The target is the tripartite tricarboxylate transporter substrate binding protein from Acetobacteraceae.

Target sequence: MRSPLPALLPGMSALRKSQRVLRHRGEGSMTTRRILLGAAFAAPALGGAAAQGAWPERQVRFVVAFAPGGFTDVIARMLAERLGPAWGHTVVVENRGGAGGNLAARQIARVAPDGYTALVTTGAFAINLSLSRNPGYRAEEFDVAAVVAGTPNIFAVRAESPVRTLADLVELSRRRPLNYGTAGVGVAAHLSAELLFKRAGGTDVQHVPYTGAGPAMLALLAGNIDMVAASLPSAINQIRDGKARGLAVTSATRNSALPDVPTVAEAGLPPIVDVAWVAVMFPAGTPRPVLERANVDINRVMAEPAFQQRLRDGGFEPIGGSLDQATRYVAEEVANWREVVRTVNVQID

Starting minibinder sequence: MREYTEEEVFRRFKKIAEAIIKQNSGLFSESDNDPGSDDSEAFADLYREFREVVEDGGDEDAMREIVDDNYDLVLKVVQQNAAFFDR

In silico complex, binder last:
């Protein structure tokens, strides 16, 4: 059985050799100049071709816009683990949390667009362009390499609640005051719940902000609030255990982790699409061959069954797609959240 | 409005946090998809630190230090989840 031939690209370091010879002083001999000229011709040609066809030629940094241990960090590290061997260079994951992801976005927008520093962030990137008074970046300052995965929010009630459908919840809110909990003011689930009730009209609702989805879920189960709007991963175990009932997910299609929970549209209400996606972005002006290589290799990792199973076990669905699809996905998300923020009149300052 | 002693705050928070740890076991952290407030980011850090102590044998002196270092946020969580103890 014949072994596959290795890649035939030479691993040239001719640039280093040509740099040394350029410092030579003339001391009455012309021989050294001729040697320098030969090295100089090779270096420019190899440098140009090697840079495009050899990316990456050194380690790549994934700057995660959120704290270690969150889903963005976990997904970035899952990618880095697979991309490192595929690229022959380490993918280093660095966390720069703060200001809902705006701190990292501001910093990475100003990094050299050479393909060696990427932002790994969430749907907060798109929301904050409208919700934050001064996000400190513009969408045009980034080139999207890939949209990796996403998880929706979910509207849920305690299992003992007489509310069985999202339509029941909306109708109840028209008959009596109804409170709902979220992980905080201005979180995506807060915006989606406000949008739900504003579109329904005639509702009497009060938002109760908690410090996180965990505390909000406990308040739901204790009966302190009528409904929770929270990330699907934060509610999935309580729904599977029969302690809570999912009324609807905020995705275009059902989530494989909770196949019996309808979308908002399937529940008979105007569609709400609120997916906490994870994307890899480079500073604007990153060379297209670099973006294409990153896109293809990230999609290849995402196609691995083990990678997909880890995502789905956590309530995430793979997204993927070409560079053009990834660009359009984020642009549509920016436009969507601009409309939602304008509609729901929520301020965070 | 009930005032809690520092010991009551600790005991109540410990039970709340242990319940959250149980409900979230084996899943991704929730912290990244809700970027809207400083309290949410601070709670995610507090929770991760507290979870590590609980999972590493539950050293109560370490738990108390975490609570003491984050007392105002812990008190807010205890007050908002007071109904958890009415069952």

All structures here are computer-generated, and every effect on binding is predicted from them rather than measured.

Problem: With the starting binder as the baseline, what follows from mutating its loop glutamate 30 to arginine and its helix 2 glutamate 41 to glutamine?

Solution: Predicted binding is much weaker. Glu41 rests against target Gly98 and hydrogen-bonds to the Gly100 backbone, whereas Gln41 only grazes the target. Position 30 goes from no stable contact to a faint one. A neutral amide may suit this backbone site less than a carboxylate, though the trial cannot separate the mutations. Neither is kept.

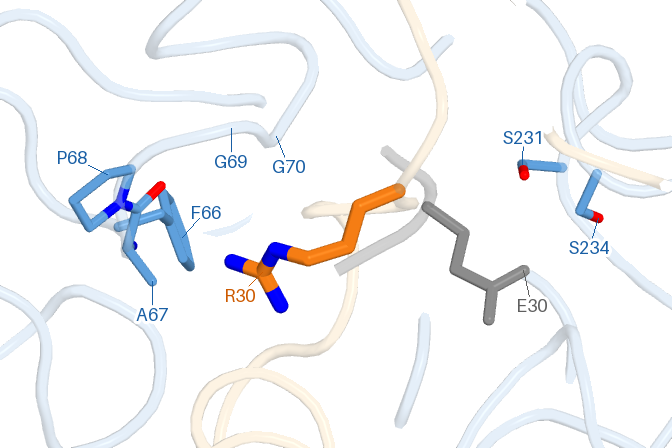
Glutamate 30 to arginine, with the old side chain gray, the new one orange and target residues, including Phe66, Ala67 and Gly70, blue. Dashes in these pictures mark polar contacts in a single prediction; some don't hold up in repeat predictions, and the text doesn't count them.

Problem: How does the binder respond to phenylalanine 28 to alanine and glutamate 30 to aspartate, both in the loop?

Solution: The pair weakens predicted binding and is dropped. Phe28 lies against target Phe71, Val74, Gly314 and Phe316, a largely nonpolar patch that Ala28 no longer holds. Neither acid at position 30 makes a lasting contact, so lost hydrophobic packing is the likelier cause.

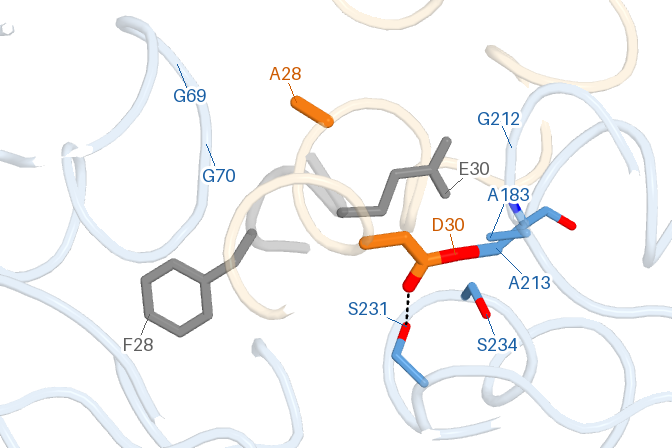
Phenylalanine 28 to alanine and glutamate 30 to aspartate, with the old binder overlaid on the new pose near target Gly69, Gly70 and Ser234.

Problem: What do the loop mutations serine 25 to tyrosine and serine 29 to glutamine do?

Solution: Predicted binding is weaker, and the baseline stays. Ser25 brushes target Asn237, while Tyr25 leans on target Gly214 and the binder shifts. Position 29 has no stable contact in either form. The bulky ring may be hard to fit without moving the binder.

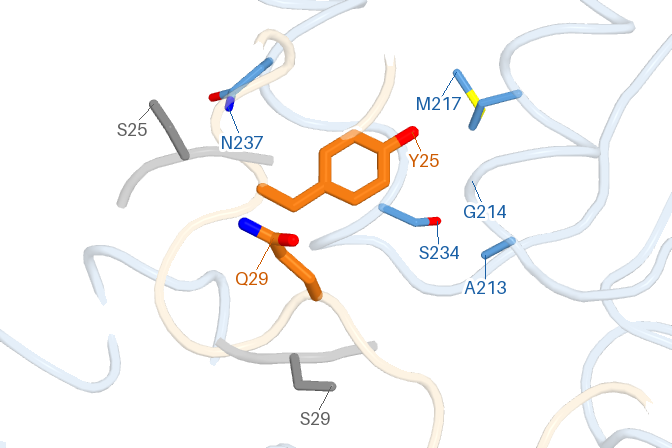
Serine 25 to tyrosine and serine 29 to glutamine, with the old binder overlaid on the new pose near target Gly214 and Asn237.

Problem: What comes of proline 35 to glutamate in the loop with glutamine 80 to methionine in helix 3?

Solution: The result is weaker predicted binding, so both are discarded. Position 35 trades target Ala124 for Val187. Met80 still touches target Tyr210 but lacks glutamine's hydrogen bond to the Pro209 backbone. The binder shifts, and its Asp34 leaves target Val187 for Phe66 and Gly70, suggesting that a second acid beside Asp34 rearranges the loop.

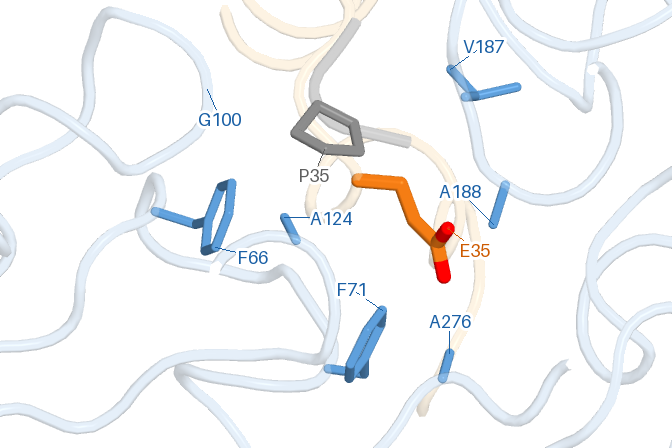
Proline 35 to glutamate, shown with target Ala124, Val187 and Ala188.

Problem: What if isoleucine 16 to methionine, glutamate 41 to alanine and glutamine 80 to alanine are combined, in helices 1, 2 and 3 respectively?

Solution: Predicted binding is far weaker, and none is retained. In the baseline, Ile16 meets target Leu218, while Glu41 and Gln80 hydrogen-bond to the target backbone at Gly100 and Pro209. Alanine side chains cannot form such bonds, but the mutant cannot be placed reliably, so its contacts offer no explanation.

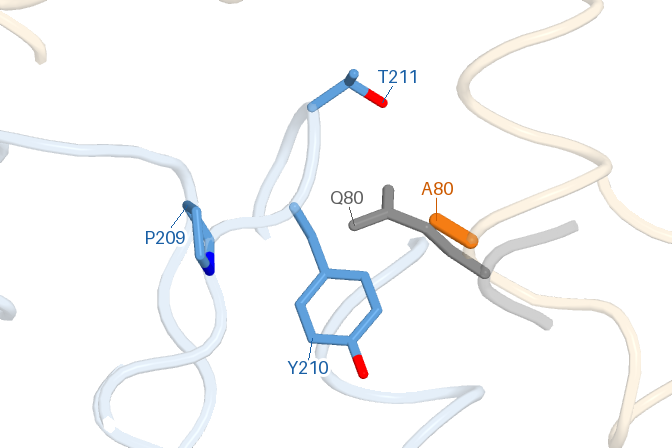
Glutamine 80 to alanine, shown with target Pro209, Tyr210 and Thr211.

Problem: How do phenylalanine 28 to leucine and proline 35 to serine in the loop fare with valine 77 to threonine in helix 3?

Solution: Predicted binding is stronger, and this design becomes the baseline. Leu28 stays on the target's nonpolar patch, exchanging Phe71 for Ile75 and adding a backbone hydrogen bond with Gly314. Where Pro35 touched target Ala124, Ser35 touches Ile127 and bonds to the Gly186 backbone. Thr77 turns valine's packing against target Thr211 into a hydrogen bond and also meets Pro215. Small hydroxyl groups seem to add polar contacts without crowding, although no mutation can be credited alone.

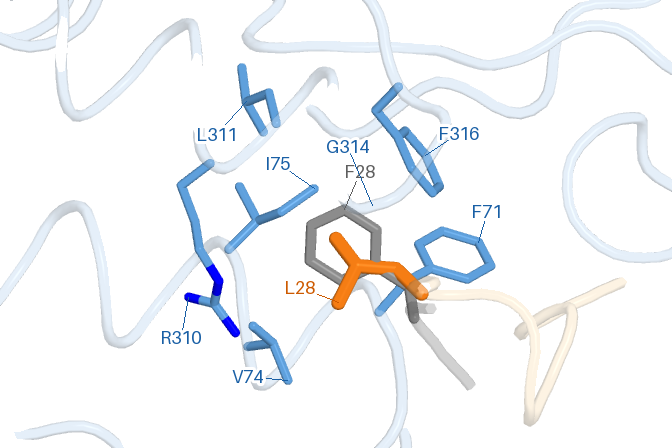
Phenylalanine 28 to leucine, shown with target Val74, Ile75, Gly314 and Phe316.

Problem: What is the effect of isoleucine 20 to valine in helix 1 with aspartate 45 to serine in helix 2?

Solution: Binding is predicted to be weaker, leaving the baseline unchanged. Ile20 covers target Gly214, Pro215 and Leu218, and the shorter valine loses Pro215. Position 45 only skims target Ala67 either way, so reduced packing at position 20 is the more plausible cost.

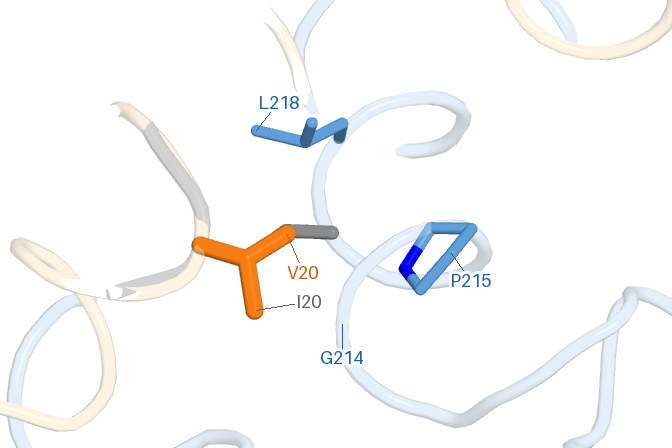
Isoleucine 20 to valine, shown with target Gly214, Pro215 and Leu218.

Problem: What happens with asparagine 33 to glycine in the loop and glutamine 80 to leucine in helix 3?

Solution: Together they give stronger predicted binding, and both join the baseline. Asn33 sits against target Phe66 and Phe71, while Gly33 just brushes Phe66. Leu80 keeps target Tyr210 but gives up the Pro209 hydrogen bond, which thus appears dispensable. Binder Glu30 and Asp32 gain bonds to the target's Phe71 backbone, and binder Ala83 reaches target Asn224. Glycine's flexibility may help the loop settle, though its share is not isolated.

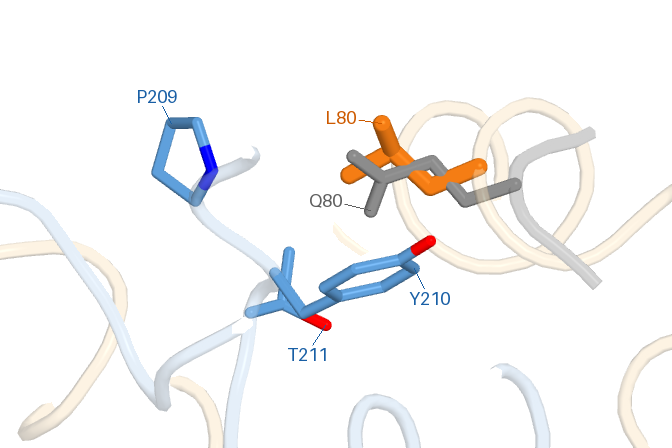
Glutamine 80 to leucine, shown with target Pro209, Tyr210 and Thr211.

Problem: What follows from alanine 19 to leucine and glutamine 23 to leucine in helix 1, plus leucine 27 to proline in the loop?

Solution: Predicted binding weakens, so all are dropped. Position 19 keeps target Leu218. Leu23 adds that contact and retains target Gln238 but loses a backbone bond to Asn237. Position 27 moves from the fringe of target Asn237 onto Val74. Binder Leu28 gains packing, yet Ser25 and Ser29 lose their hydrogen bonds to target Asn237 and Gly69, which may outweigh it.

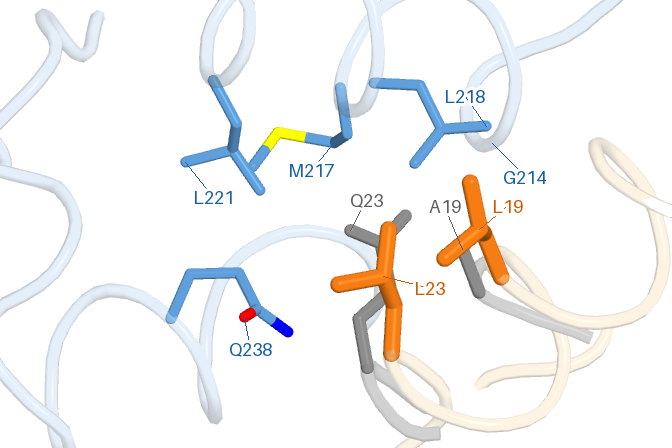
Glutamine 23 to leucine and alanine 19 to leucine, shown with target Leu218 and Gln238.

Problem: How does glutamate 30 to arginine in the loop fare with aspartate 45 to serine and aspartate 56 to alanine in helix 2?

Solution: This trial gives weaker predicted binding, and the baseline holds. Arg30 loses Glu30's backbone bond with target Phe71, while positions 45 and 56 still make little or no contact. The binder shifts and its Ser25 and Ser29 bonds disappear. Since arginine has the same backbone atoms, any effect it has on the Phe71 bond is probably indirect.

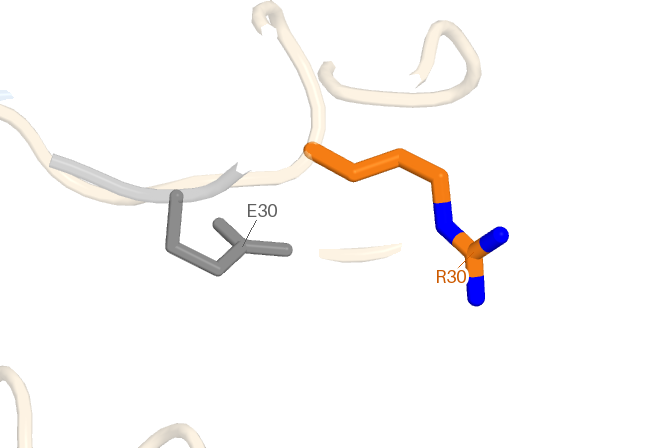
Glutamate 30 to arginine, with the old binder overlaid on the new pose and no target residue near enough to draw.

Problem: What results from glutamine 23 to leucine in helix 1, glycine 26 to aspartate in the loop and phenylalanine 84 to valine in helix 3?

Solution: Predicted binding is weaker, and none carries forward. Leu23 adds packing with target Leu218 and Leu221, previously unengaged position 26 forms a salt bridge with target Arg310, and Val84 keeps target Leu218. However, binder Ser25 and Ser29 again lose their hydrogen bonds. The new contacts may come at the expense of the loop's fit.

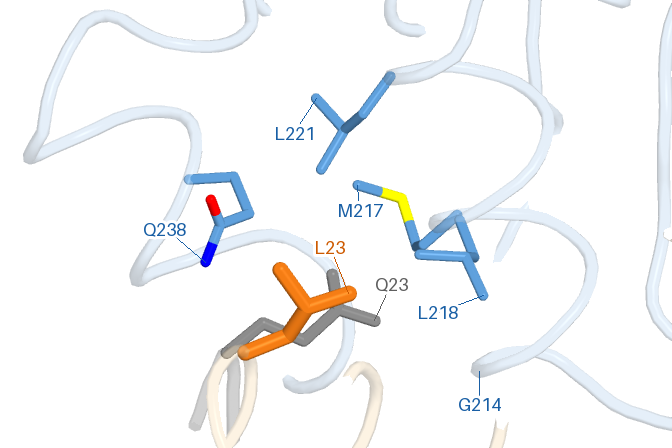
Glutamine 23 to leucine, shown with target Leu218, Leu221 and Gln238.

Problem: What does alanine 19 to leucine in helix 1 do alongside glutamate 41 to glutamine in helix 2?

Solution: The combination makes predicted binding weaker and is set aside. Position 19 stays against target Leu218, but Gln41 loses glutamate's bonds to the target backbone at Gly98 and Gly100. Binder Glu30 also loses its bond with target Phe71. This echoes the first trial and suggests that the glycine-rich site prefers a charged hydrogen-bond acceptor.

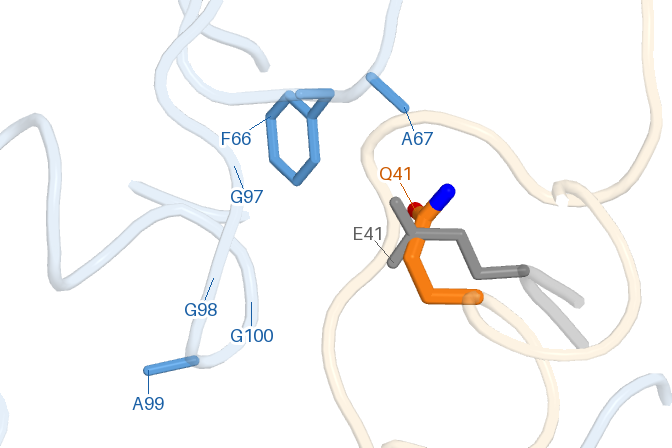
Glutamate 41 to glutamine, shown with target Phe66, Gly98 and Gly100.

Problem: What if serine 25 to histidine and serine 35 to tyrosine in the loop accompany threonine 77 to serine in helix 3?

Solution: Much weaker predicted binding follows, so the baseline stays. The original residues hydrogen-bond to target Asn237, Gly186 and Thr211 respectively, and each replacement makes only glancing contact. The rings may be too large for the serine sites, while Ser77 lacks the methyl group that may position threonine against target Pro215. Their separate costs are unknown.

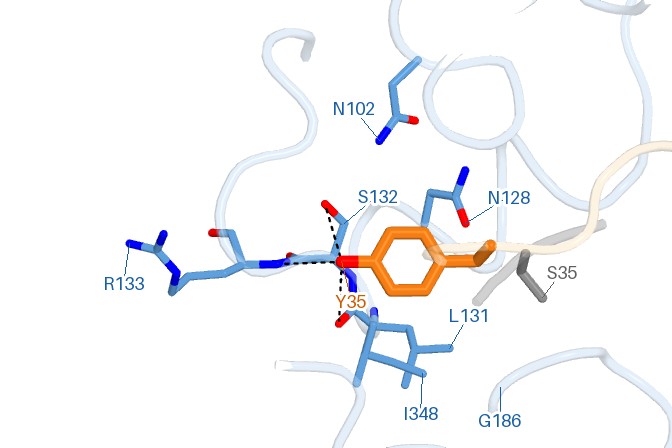
Serine 35 to tyrosine, shown with target Asn128, Leu131 and Gly186.

Problem: How do asparagine 24 to tyrosine in helix 1, serine 29 to phenylalanine in the loop and leucine 73 to isoleucine in helix 3 compare with the baseline?

Solution: Predicted binding is about the same, and they are not adopted. Tyr24 firms up a faint contact with target Ser234, and position 73 keeps target Thr211. Phe29 gives up serine's bond to target Gly69 but extends its packing to Ile75, Gly314 and Phe316. Binder Ser35 loses target Ile127. The gains and losses may cancel.

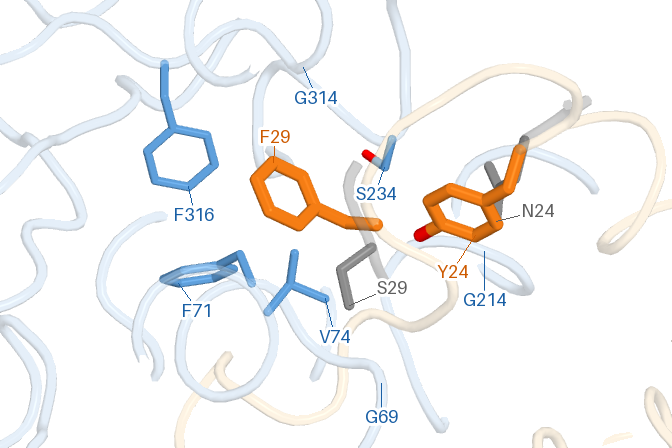
Serine 29 to phenylalanine and asparagine 24 to tyrosine, shown with target Phe71, Ser234 and Phe316.

Problem: What comes of aspartate 34 to glutamate in the loop with phenylalanine 43 to glutamate in helix 2?

Solution: Predicted binding becomes far weaker, and both are discarded. Glu34 still touches target Val187 but loses aspartate's bond to the Ala188 backbone. Glu43 keeps target Thr211 but loses Pro215, and the binder's Ser25 and Ser29 bonds go too. The longer acid may misalign at position 34, and a charge probably substitutes poorly for a ring against proline.

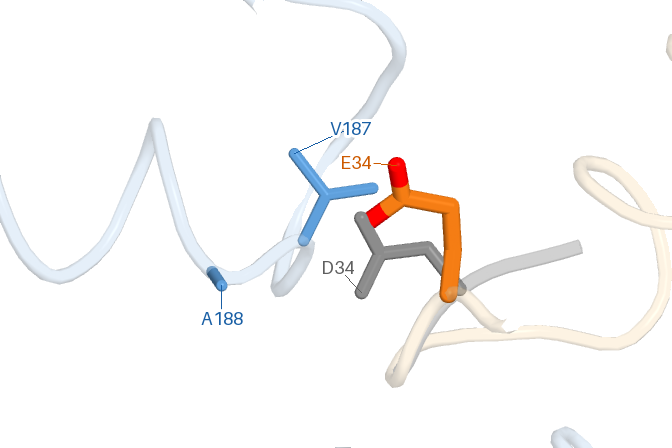
Aspartate 34 to glutamate, shown with target Val187 and Ala188.

Problem: What is the effect of aspartate 34 to asparagine in the loop with serine 40 to lysine in helix 2?

Solution: Binding is predicted to be much weaker, so neither is kept. Asn34 loses the bond to target Ala188 and only brushes Val187, while Lys40 presses on Val187, which serine merely skimmed. The binder shifts, losing contacts at its Ser25, Leu28 and Ser29. Removing the carboxylate, adding a long cation, or both may unseat the loop.

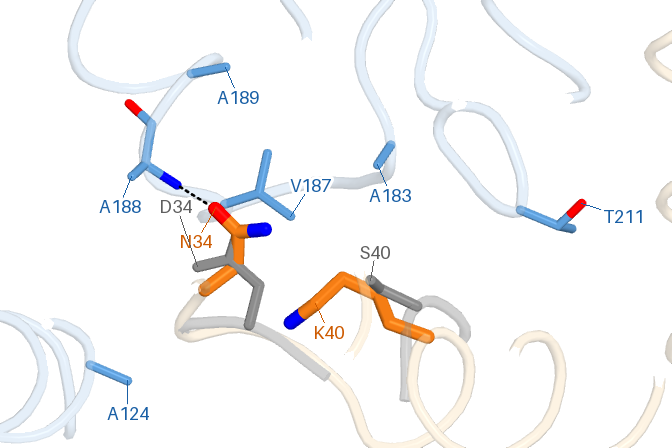
Aspartate 34 to asparagine and serine 40 to lysine, shown with target Val187, Ala188 and Thr211.

The best design comes from the eighth trial, with much stronger predicted binding than the start. It carries phenylalanine 28 to leucine, asparagine 33 to glycine, proline 35 to serine, valine 77 to threonine and glutamine 80 to leucine.

Final sequence: MREYTEEEVFRRFKKIAEAIIKQNSGLLSESDGDSGSDDSEAFADLYREFREVVEDGGDEDAMREIVDDNYDLVLKTVQLNAAFFDR

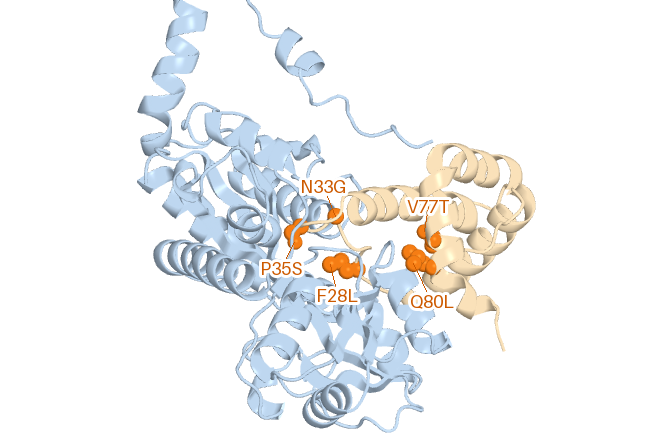
The whole final complex, with the target pale blue, the binder pale orange and side chains that differ from the start as orange spheres.

Although mutations are only tested in groups, the predictions favor nonpolar binder residues on two target surfaces: Leu28 against Val74 and Phe316, and Ile20, Phe43 and Leu80 along the stretch from Tyr210 to Leu218. They favor binder carboxylates facing the target backbone, with Asp34 at Ala188, Glu41 at Gly98 and Gly100, and the never-mutated Asp32 at Phe71 and Thr72. Small hydroxyl side chains suit binder positions 35 and 77, as serine and threonine respectively, and glycine suits position 33.

The predictions disfavor trimming the binder's side chains at 20 and 28 to valine and alanine, neutralizing its acids at 34 and 41, and placing rings at 25 or 35. Extra packing or a salt bridge brings no predicted gain in the designs that also lose the loop's hydrogen bonds from both Ser25 and Ser29.